Designing a minibinder against the oxoglutarate dehydrogenase inhibitor

The target is the oxoglutarate dehydrogenase inhibitor of Actinomycetota, a small protein that regulates an enzyme of the citric acid cycle.

Target sequence: MSENSGNSGSLDPQVETTSVFRADLLKEMESSAGSDASATSADNLPAGAGLLVVKRGPNAGARFLLDQETTSAGRHPESDIFLDDVTVSRRHAEFRRTEDGGYEVVDVGSLNGTYVNREPRNSQVLTTGDEIQIGKFRLVFLASPNN

The site spans a helical stretch near the target's N-terminus and neighboring strands and loops. The binder has 65 residues and begins without a reliable modelled pose.

Starting binder: SPAAFIRVFRRIARRLGARVRRSRRRGALYLAFRAPQARMRLIVDGLIVWVVVKDADGYEEARHL

Predicted structure:
Amino acid sequence: MSENSGNSGSLDPQVETTSVFRADLLKEMESSAGSDASATSADNLPAGAGLLVVKRGPNAGARFLLDQETTSAGRHPESDIFLDDVTVSRRHAEFRRTEDGGYEVVDVGSLNGTYVNREPRNSQVLTTGDEIQIGKFRLVFLASPNN
Amino acid sequence: SPAAFIRVFRRIARRLGARVRRSRRRGALYLAFRAPQARMRLIVDGLIVWVVVKDADGYEEARHL
């Protein structure tokens, strides 16, 4: 296994070291993210961003930035938001940017449905404080106040 | 919390023998250091925290934390 060591002619350790070193620094910074429910306020999110906070489930307190056109949620390991429980479909829901710069949640064919504020929805434009249930996981959405 | 990210950022700087510079612009706190192996910046804007790493080859990558 070789992350950047594909240069078989020279096996330059500096090239391999710099790419791995950068990745390790990023991982060290990322791994210092504690479970921090106090992040429910999103007062300083960039315009057009959103934040999802896991309120219940194995990942309680985890935070996910919504800053992409589409962010997937599901039990499939390649999901952007990986929710590892049998109550979650492999491809369960997507968080999609709206033309107004906010976000909507869209159920993409889940078995158990997607709920917003305890109501089943095929799609729902989100506002700050909305609670999204995907299987046994409950997430809270916080919109950027800078929109 | 931003404090946890700042502690890790300063730990990395100490490990690399670099001195952290601090500044504030438009309400955001900026921490930065330069070392031969990498340059790093941490941007703290309320609860929003970004880290940027530039390696010795000049490749730069950013992450929202």

Every structure and effect on binding described here comes from computation rather than experiment. Mutations are always in the binder, and each variant is made from the running best and compared with it.

1. Problem: Is F5→L/F9→L/Y59→A/H64→T likely to be harmful to binding? Solution: Yes, likely harmful. The mutations remove rings from the binder's helix (F5, F9) and fifth strand (Y59, H64). Neither design docks convincingly, so contacts cannot explain the loss, and no single mutation can be blamed. The start remains the running best.

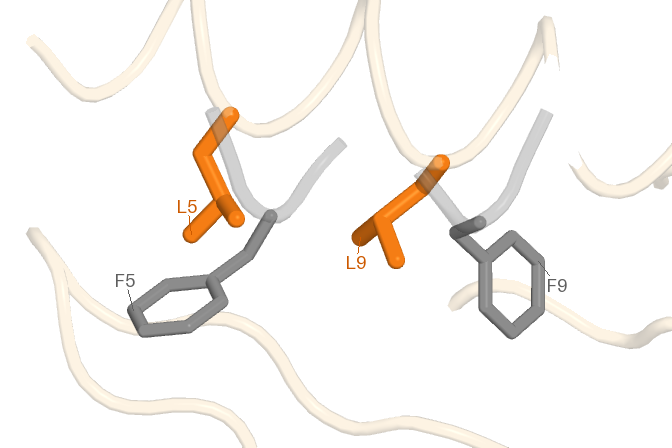
F5→L and F9→L, with the old binder laid onto the new pose and old side chains gray, new ones orange; target residues, blue elsewhere, are too distant to draw. Here and below, any dashes link polar atoms that lie close in one sampled model; the text goes by what most predictions agree on, which may be fewer bonds.

2. Problem: Following R15→Y, how does the binder compare with the running best? Solution: It is predicted to bind better. A pose emerges in which Y15, on the helix, rests against target L11. An aromatic ring plausibly suits that leucine, though there is no trustworthy earlier pose for comparison. Y15 is carried forward.

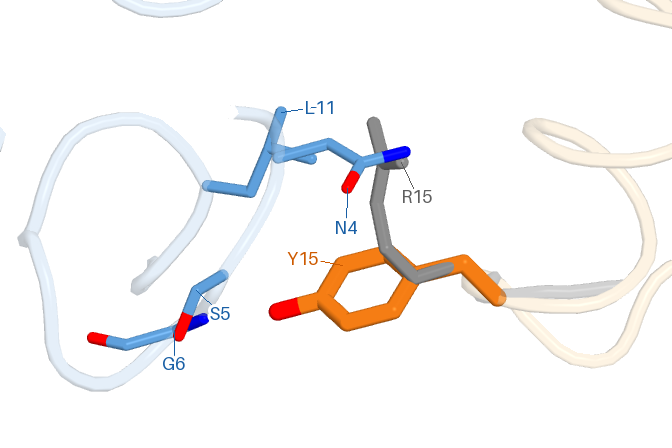
R15→Y with target N4, S5, G6 and L11, the old binder laid onto the new pose.

3. Problem: Should I prioritize F5→Y/D57→E/Y59→H/H64→Q when choosing which binders to make? Solution: Yes, predicted binding rises, and all four are kept. Y5 still lies against target M29 and A33, loop residue E57 still hydrogen-bonds to target T18, and Q64 still meets target N44. H59 retains target F82 but gives up the contact and hydrogen bond with target D84. Elsewhere, new hydrogen bonds join binder R25 to the backbone of target D67, binder Y30 to that same aspartate, and binder K54 to the backbone of target D80. These may underlie the gain, which cannot be assigned to one mutation.

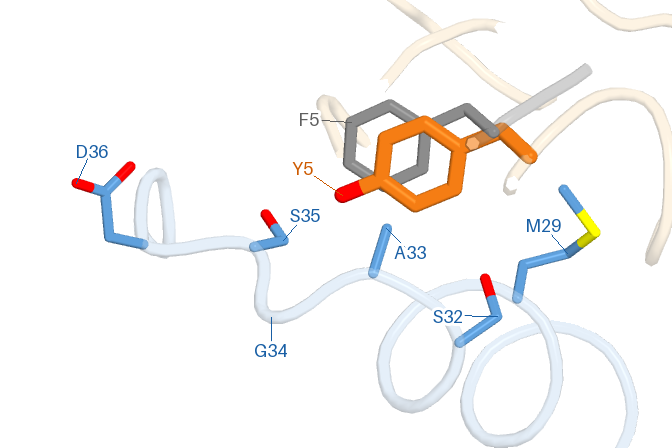
F5→Y with target M29, S32, A33 and nearby loop residues.

4. Problem: Does V8→A weaken or strengthen binding? Solution: It strengthens predicted binding, and A8 is kept. On the binder's helix, valine touches target E28, M29 and S32, whereas alanine touches only M29. Fewer contacts need not be worse: alanine favors helices, and it may spare two polar residues a greasy neighbor.

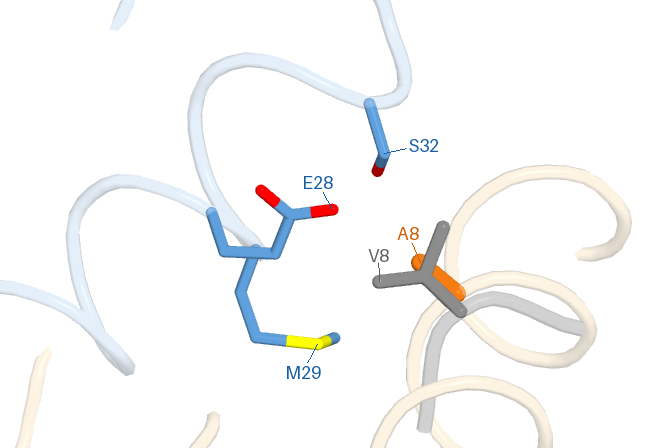
V8→A with target E28, M29 and S32.

5. Problem: Will the target be bound less tightly after E61→G? Solution: Yes, much less tightly in the model, so E61 stays. This fifth-strand glutamate leans on target L26, while glycine merely grazes target R63. Binder L16, I48 and R63 also lose their packing on target F21, P46 and E30, respectively. Such scattered losses suggest that flexible glycine unsettles the strand and the pose.

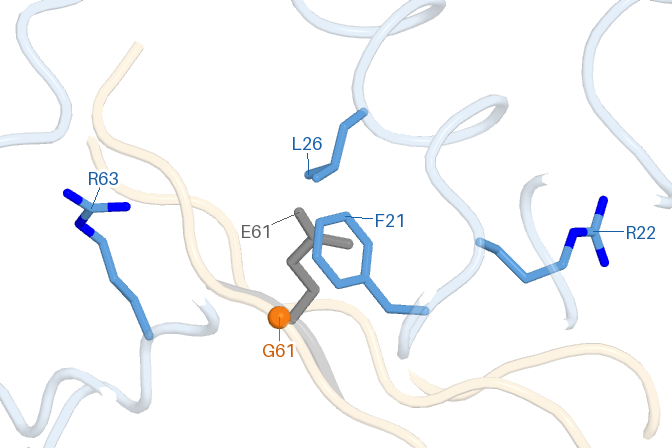
E61→G with target F21, R22, L26 and R63.

6. Problem: Does R41→Y/W50→Y/V52→W/K54→S reduce the binder's affinity? Solution: Yes, predicted affinity falls sharply, no reliable pose remains, and the variant is dropped. In the running best, R41 on the third strand forms a salt bridge with target D67. On the fourth, W50 nestles among target L45, P46, L51 and L65 and hydrogen-bonds to the backbone of target N44. V52 also touches target L65, and K54 bonds to the backbone of target S79 and D80. Lost charges or a reshaped hydrophobic patch could each be responsible.

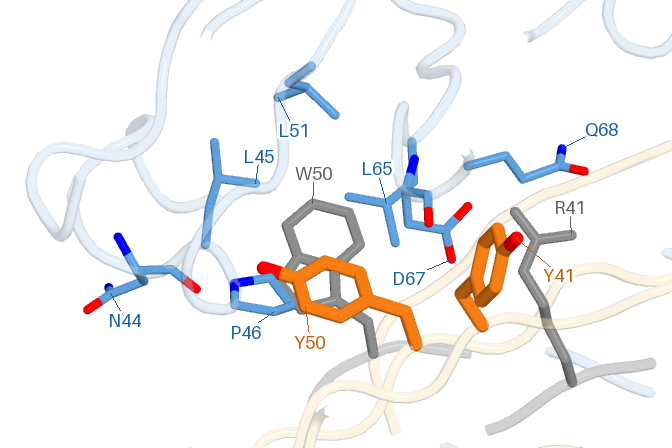
W50→Y and R41→Y with target L45, P46, L51, L65 and D67, the variant laid onto the earlier pose.

7. Problem: Is A62→H likely to be harmful to binding? Solution: Yes, likely very harmful, so A62 stays. This fifth-strand alanine shares a backbone-to-backbone hydrogen bond with target R63, and with histidine the pose becomes uncertain. Two backbones this close may leave little room for a ring.

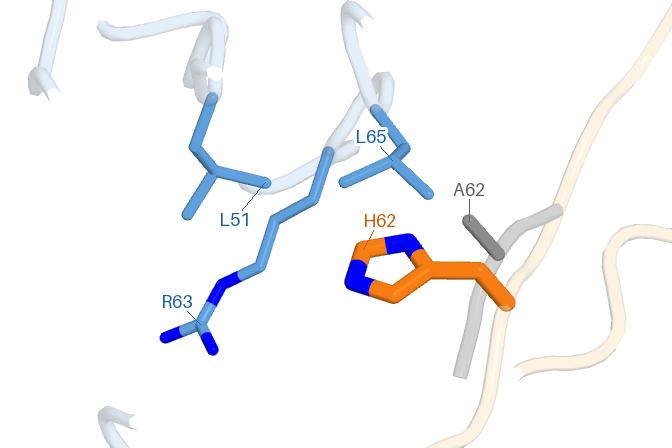
A62→H with target L51, R63 and L65.

8. Problem: How does the binder compare with the running best after R63→F? Solution: It is expected to bind worse, and the arginine is retained. Binder R63, on the fifth strand, lies against target L26 and forms a salt bridge with target E30. Phenylalanine only touches E30 and cannot pair with its charge, a likely cost. Binder V53 also loses target L25, and a new hydrogen bond from binder R11 to target S32 does not compensate.

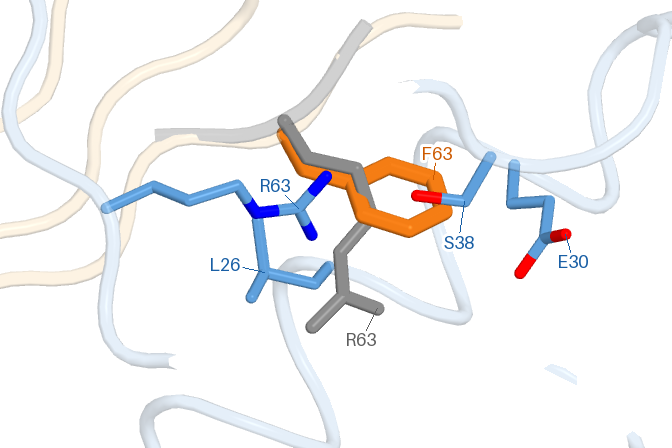
R63→F with target L26, E30, S38 and R63.

9. Problem: Does A62→E deserve priority among binders to make? Solution: No, predicted binding falls steeply, and it is set aside. The model again cannot settle on a pose, leaving the backbone bond to target R63 unsupported. Histidine and glutamate differ in chemistry but are both larger than alanine, which points to size as the obstacle.

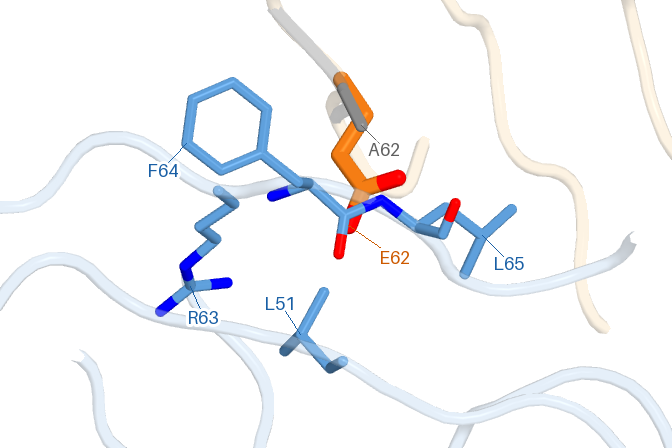
A62→E with target L51, R63, F64 and L65, the variant laid onto the earlier pose.

10. Problem: Does H59→Y strengthen or weaken binding? Solution: It greatly weakens predicted binding, so H59 stays. Tyrosine keeps this fifth-strand position against target F82 and restores the contact and hydrogen bond with target D84. The contacts do not explain the decline: an added hydrogen bond is no guarantee of improvement.

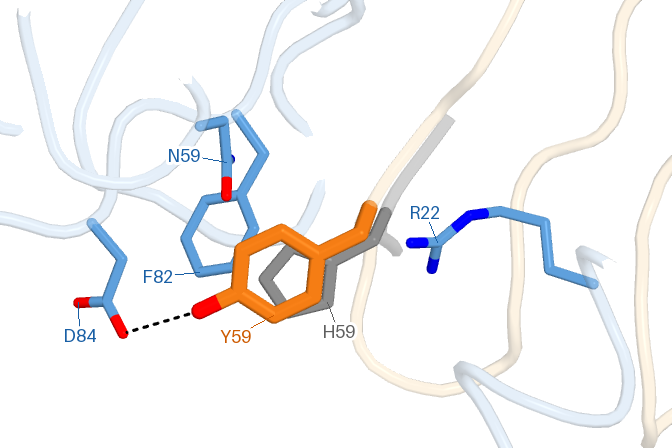
H59→Y with target R22, N59, F82 and D84.

11. Problem: Will the target be held less tightly after L65→V? Solution: Yes, far less tightly by prediction, and the leucine is kept. As the binder's last residue, L65 packs against target M29 and E30. Valine only brushes target E30 and S35, and binder I48 loses target P46. The shorter side chain probably cannot reach the methionine.

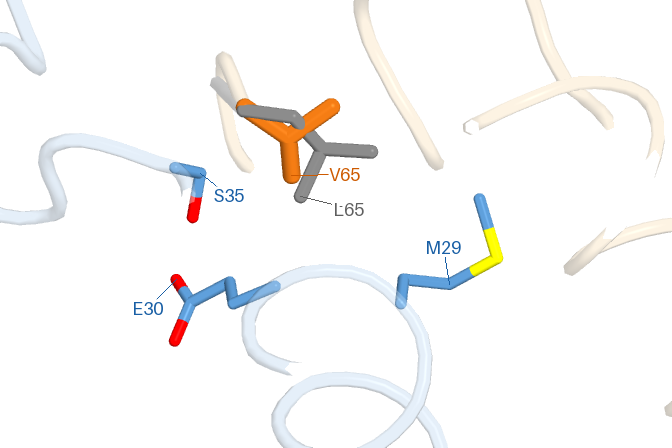
L65→V with target M29, E30 and S35.

12. Problem: Does R26→M reduce affinity for the target? Solution: Yes, computed affinity drops heavily and the pose is no longer dependable, so R26 stays. This loop arginine forms a salt bridge with target E69 and lies against target R97, despite their like charges. Methionine removes that repulsion along with the salt bridge, suggesting that the bridge matters more.

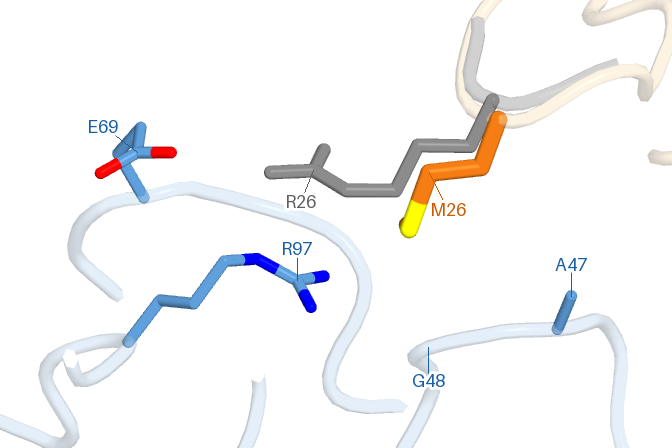
R26→M with target A47, G48, E69 and R97, the variant laid onto the earlier pose.

13. Problem: Is H59→N likely to harm binding? Solution: Yes, likely by a wide margin, and H59 is retained. Asparagine still touches target F82, but binder Y30 loses its hydrogen bond to target D67. With both a larger and a smaller replacement faring badly, histidine's shape may suit this spot, although the local contacts do not show why.

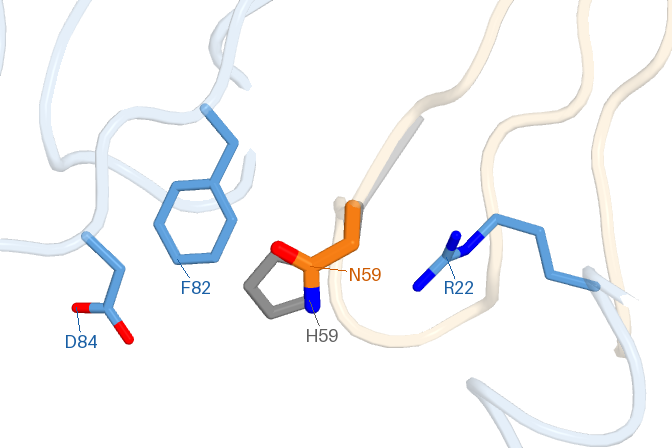
H59→N with target R22, F82 and D84.

14. Problem: Following Y15→R, how does the binder compare with the running best? Solution: It is modelled to bind better, and R15 is carried forward. By now Y15 has no lasting target contact, whereas arginine forms a salt bridge with target E28. Binder A4 gains target A33, while binder I48 loses target P46. This reverses variant 2, probably because the pose now puts an acidic partner within reach: a residue's worth depends on its context.

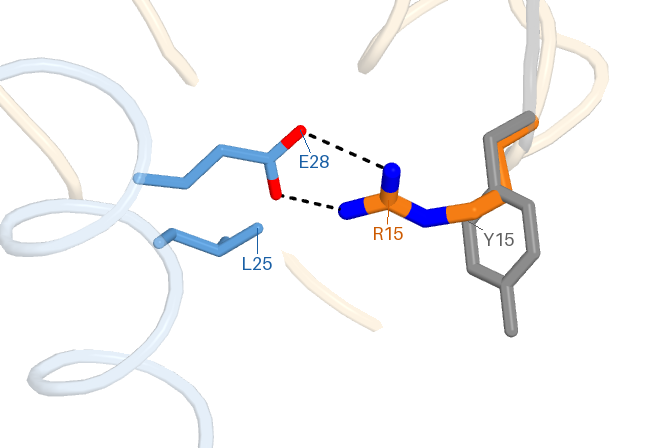
Y15→R with target L25 and E28.

15. Problem: Should I prioritize F9→I/D45→S/V52→I/E61→Q? Solution: No, predicted binding falls a long way, with no credible pose, and none is kept. In the running best, F9 on the helix touches target M29, and V52 touches target L65. D45 on the third strand rests on target P46 and hydrogen-bonds to the backbone of target A47. E61 contacts target L26 and now forms a salt bridge with target R22. The variant removes two charges and reshapes two hydrophobic residues, and their effects cannot be separated.

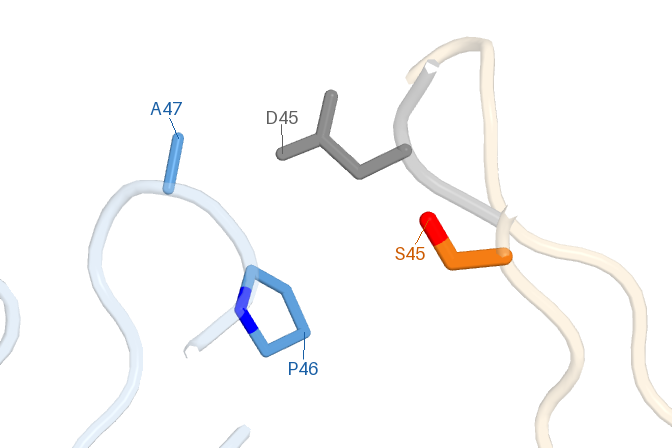
D45→S with target P46 and A47, the variant laid onto the earlier pose.

16. Problem: Does G58→S weaken or strengthen binding? Solution: It markedly weakens modelled binding and leaves the pose in doubt, so G58 stays. At the start of the fifth strand, glycine only skims target P77 and F82. It may allow a backbone shape or a close approach that serine cannot.

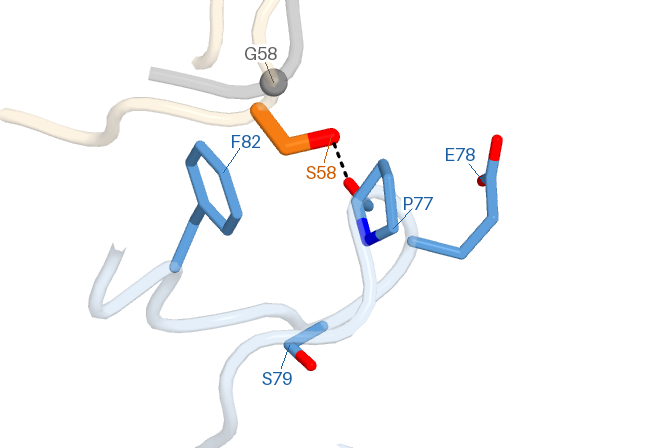
G58→S with target P77, E78, S79 and F82.

17. Problem: Will the target be bound less tightly after D45→A? Solution: Yes, much less tightly according to the model, which finds no reliable pose, and D45 is retained. Alanine has no carboxylate to offer the backbone of target A47 and less surface for target P46. Changing D45 alone is thus costly, hinting that its loss also hurts variant 15.

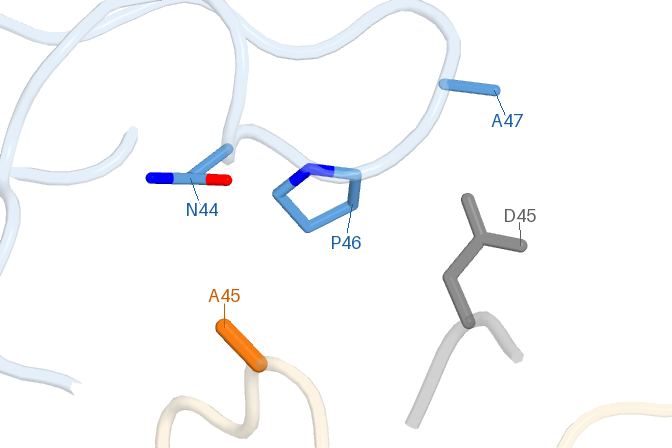
D45→A with target N44, P46 and A47, the variant laid onto the earlier pose.

18. Problem: Does A3→R reduce the binder's affinity? Solution: No, predicted affinity is about the same, and the running best stands. Near the start of the helix, neither side chain makes a persistent target contact, which probably explains the tolerance.

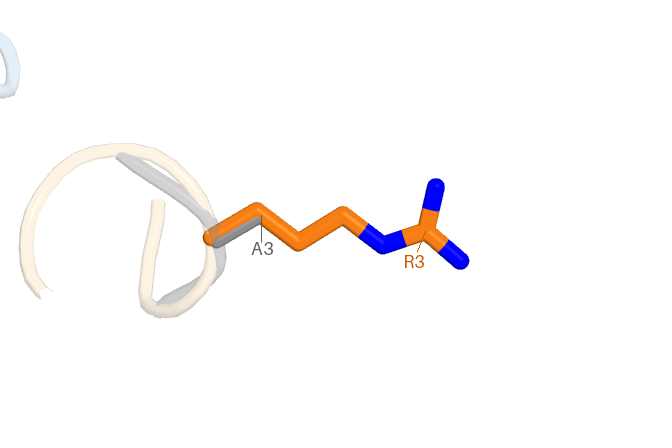
A3→R, with no target residue close enough to draw.

19. Problem: Is A8→T likely to be harmful to binding? Solution: No, likely neutral, so A8 stays. Threonine keeps target M29, regains the contacts valine made with target E28 and S32, and hydrogen-bonds to that serine. Its hydroxyl may offset the cost of a branched, valine-like shape.

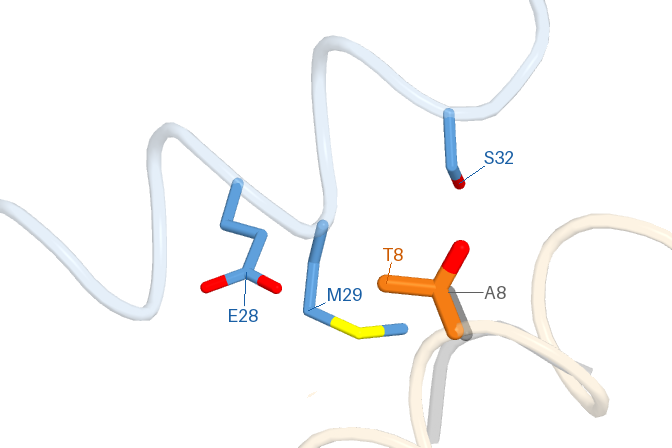
A8→T with target E28, M29 and S32.

The overall best is variant 14, which carries F5→Y/V8→A/D57→E/Y59→H/H64→Q relative to the start. It has a confident modelled interface and is predicted to bind far better than the starting design.

Final binder: SPAAYIRAFRRIARRLGARVRRSRRRGALYLAFRAPQARMRLIVDGLIVWVVVKDAEGHEEARQL

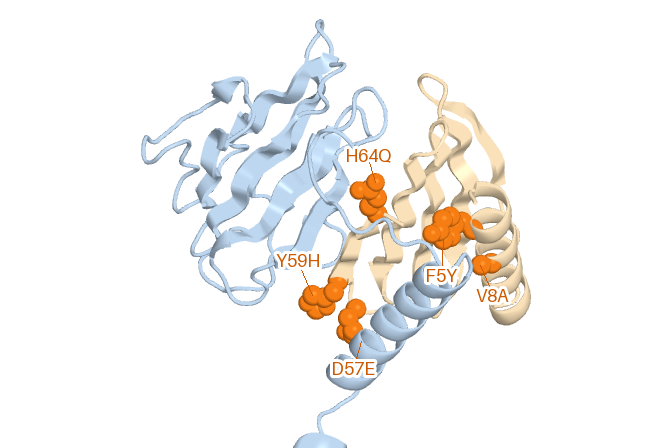
The final complex, with the target pale blue, the binder pale orange and side chains that differ from the start as orange spheres.

The predictions favor a binder that covers the target's hydrophobic helical face. Binder Y5, A8, F9, I12, V51 and L65 gather around target M29, while binder L16, M40 and V53 cover target F21, L25 and L26. Binder W50 and V52 meet a second patch around target L65. Several of these roles rest on the modelled structure rather than on individual mutations.

Around this packing, the predictions favor complementary charges: binder arginines at 15, 26 and 63 for target E28, E69 and E30, and binder E61 for target R22. Binder R41 likewise pairs with target D67, though it is never changed alone. Position 45 favors aspartate, 59 histidine, 65 the reach of leucine, and 8 alanine or threonine, while position 3 tolerates arginine.

The predictions argue against enlarging binder G58 or A62, placing glycine at 61, stripping charges that have partners, and choosing a residue merely because it adds contacts.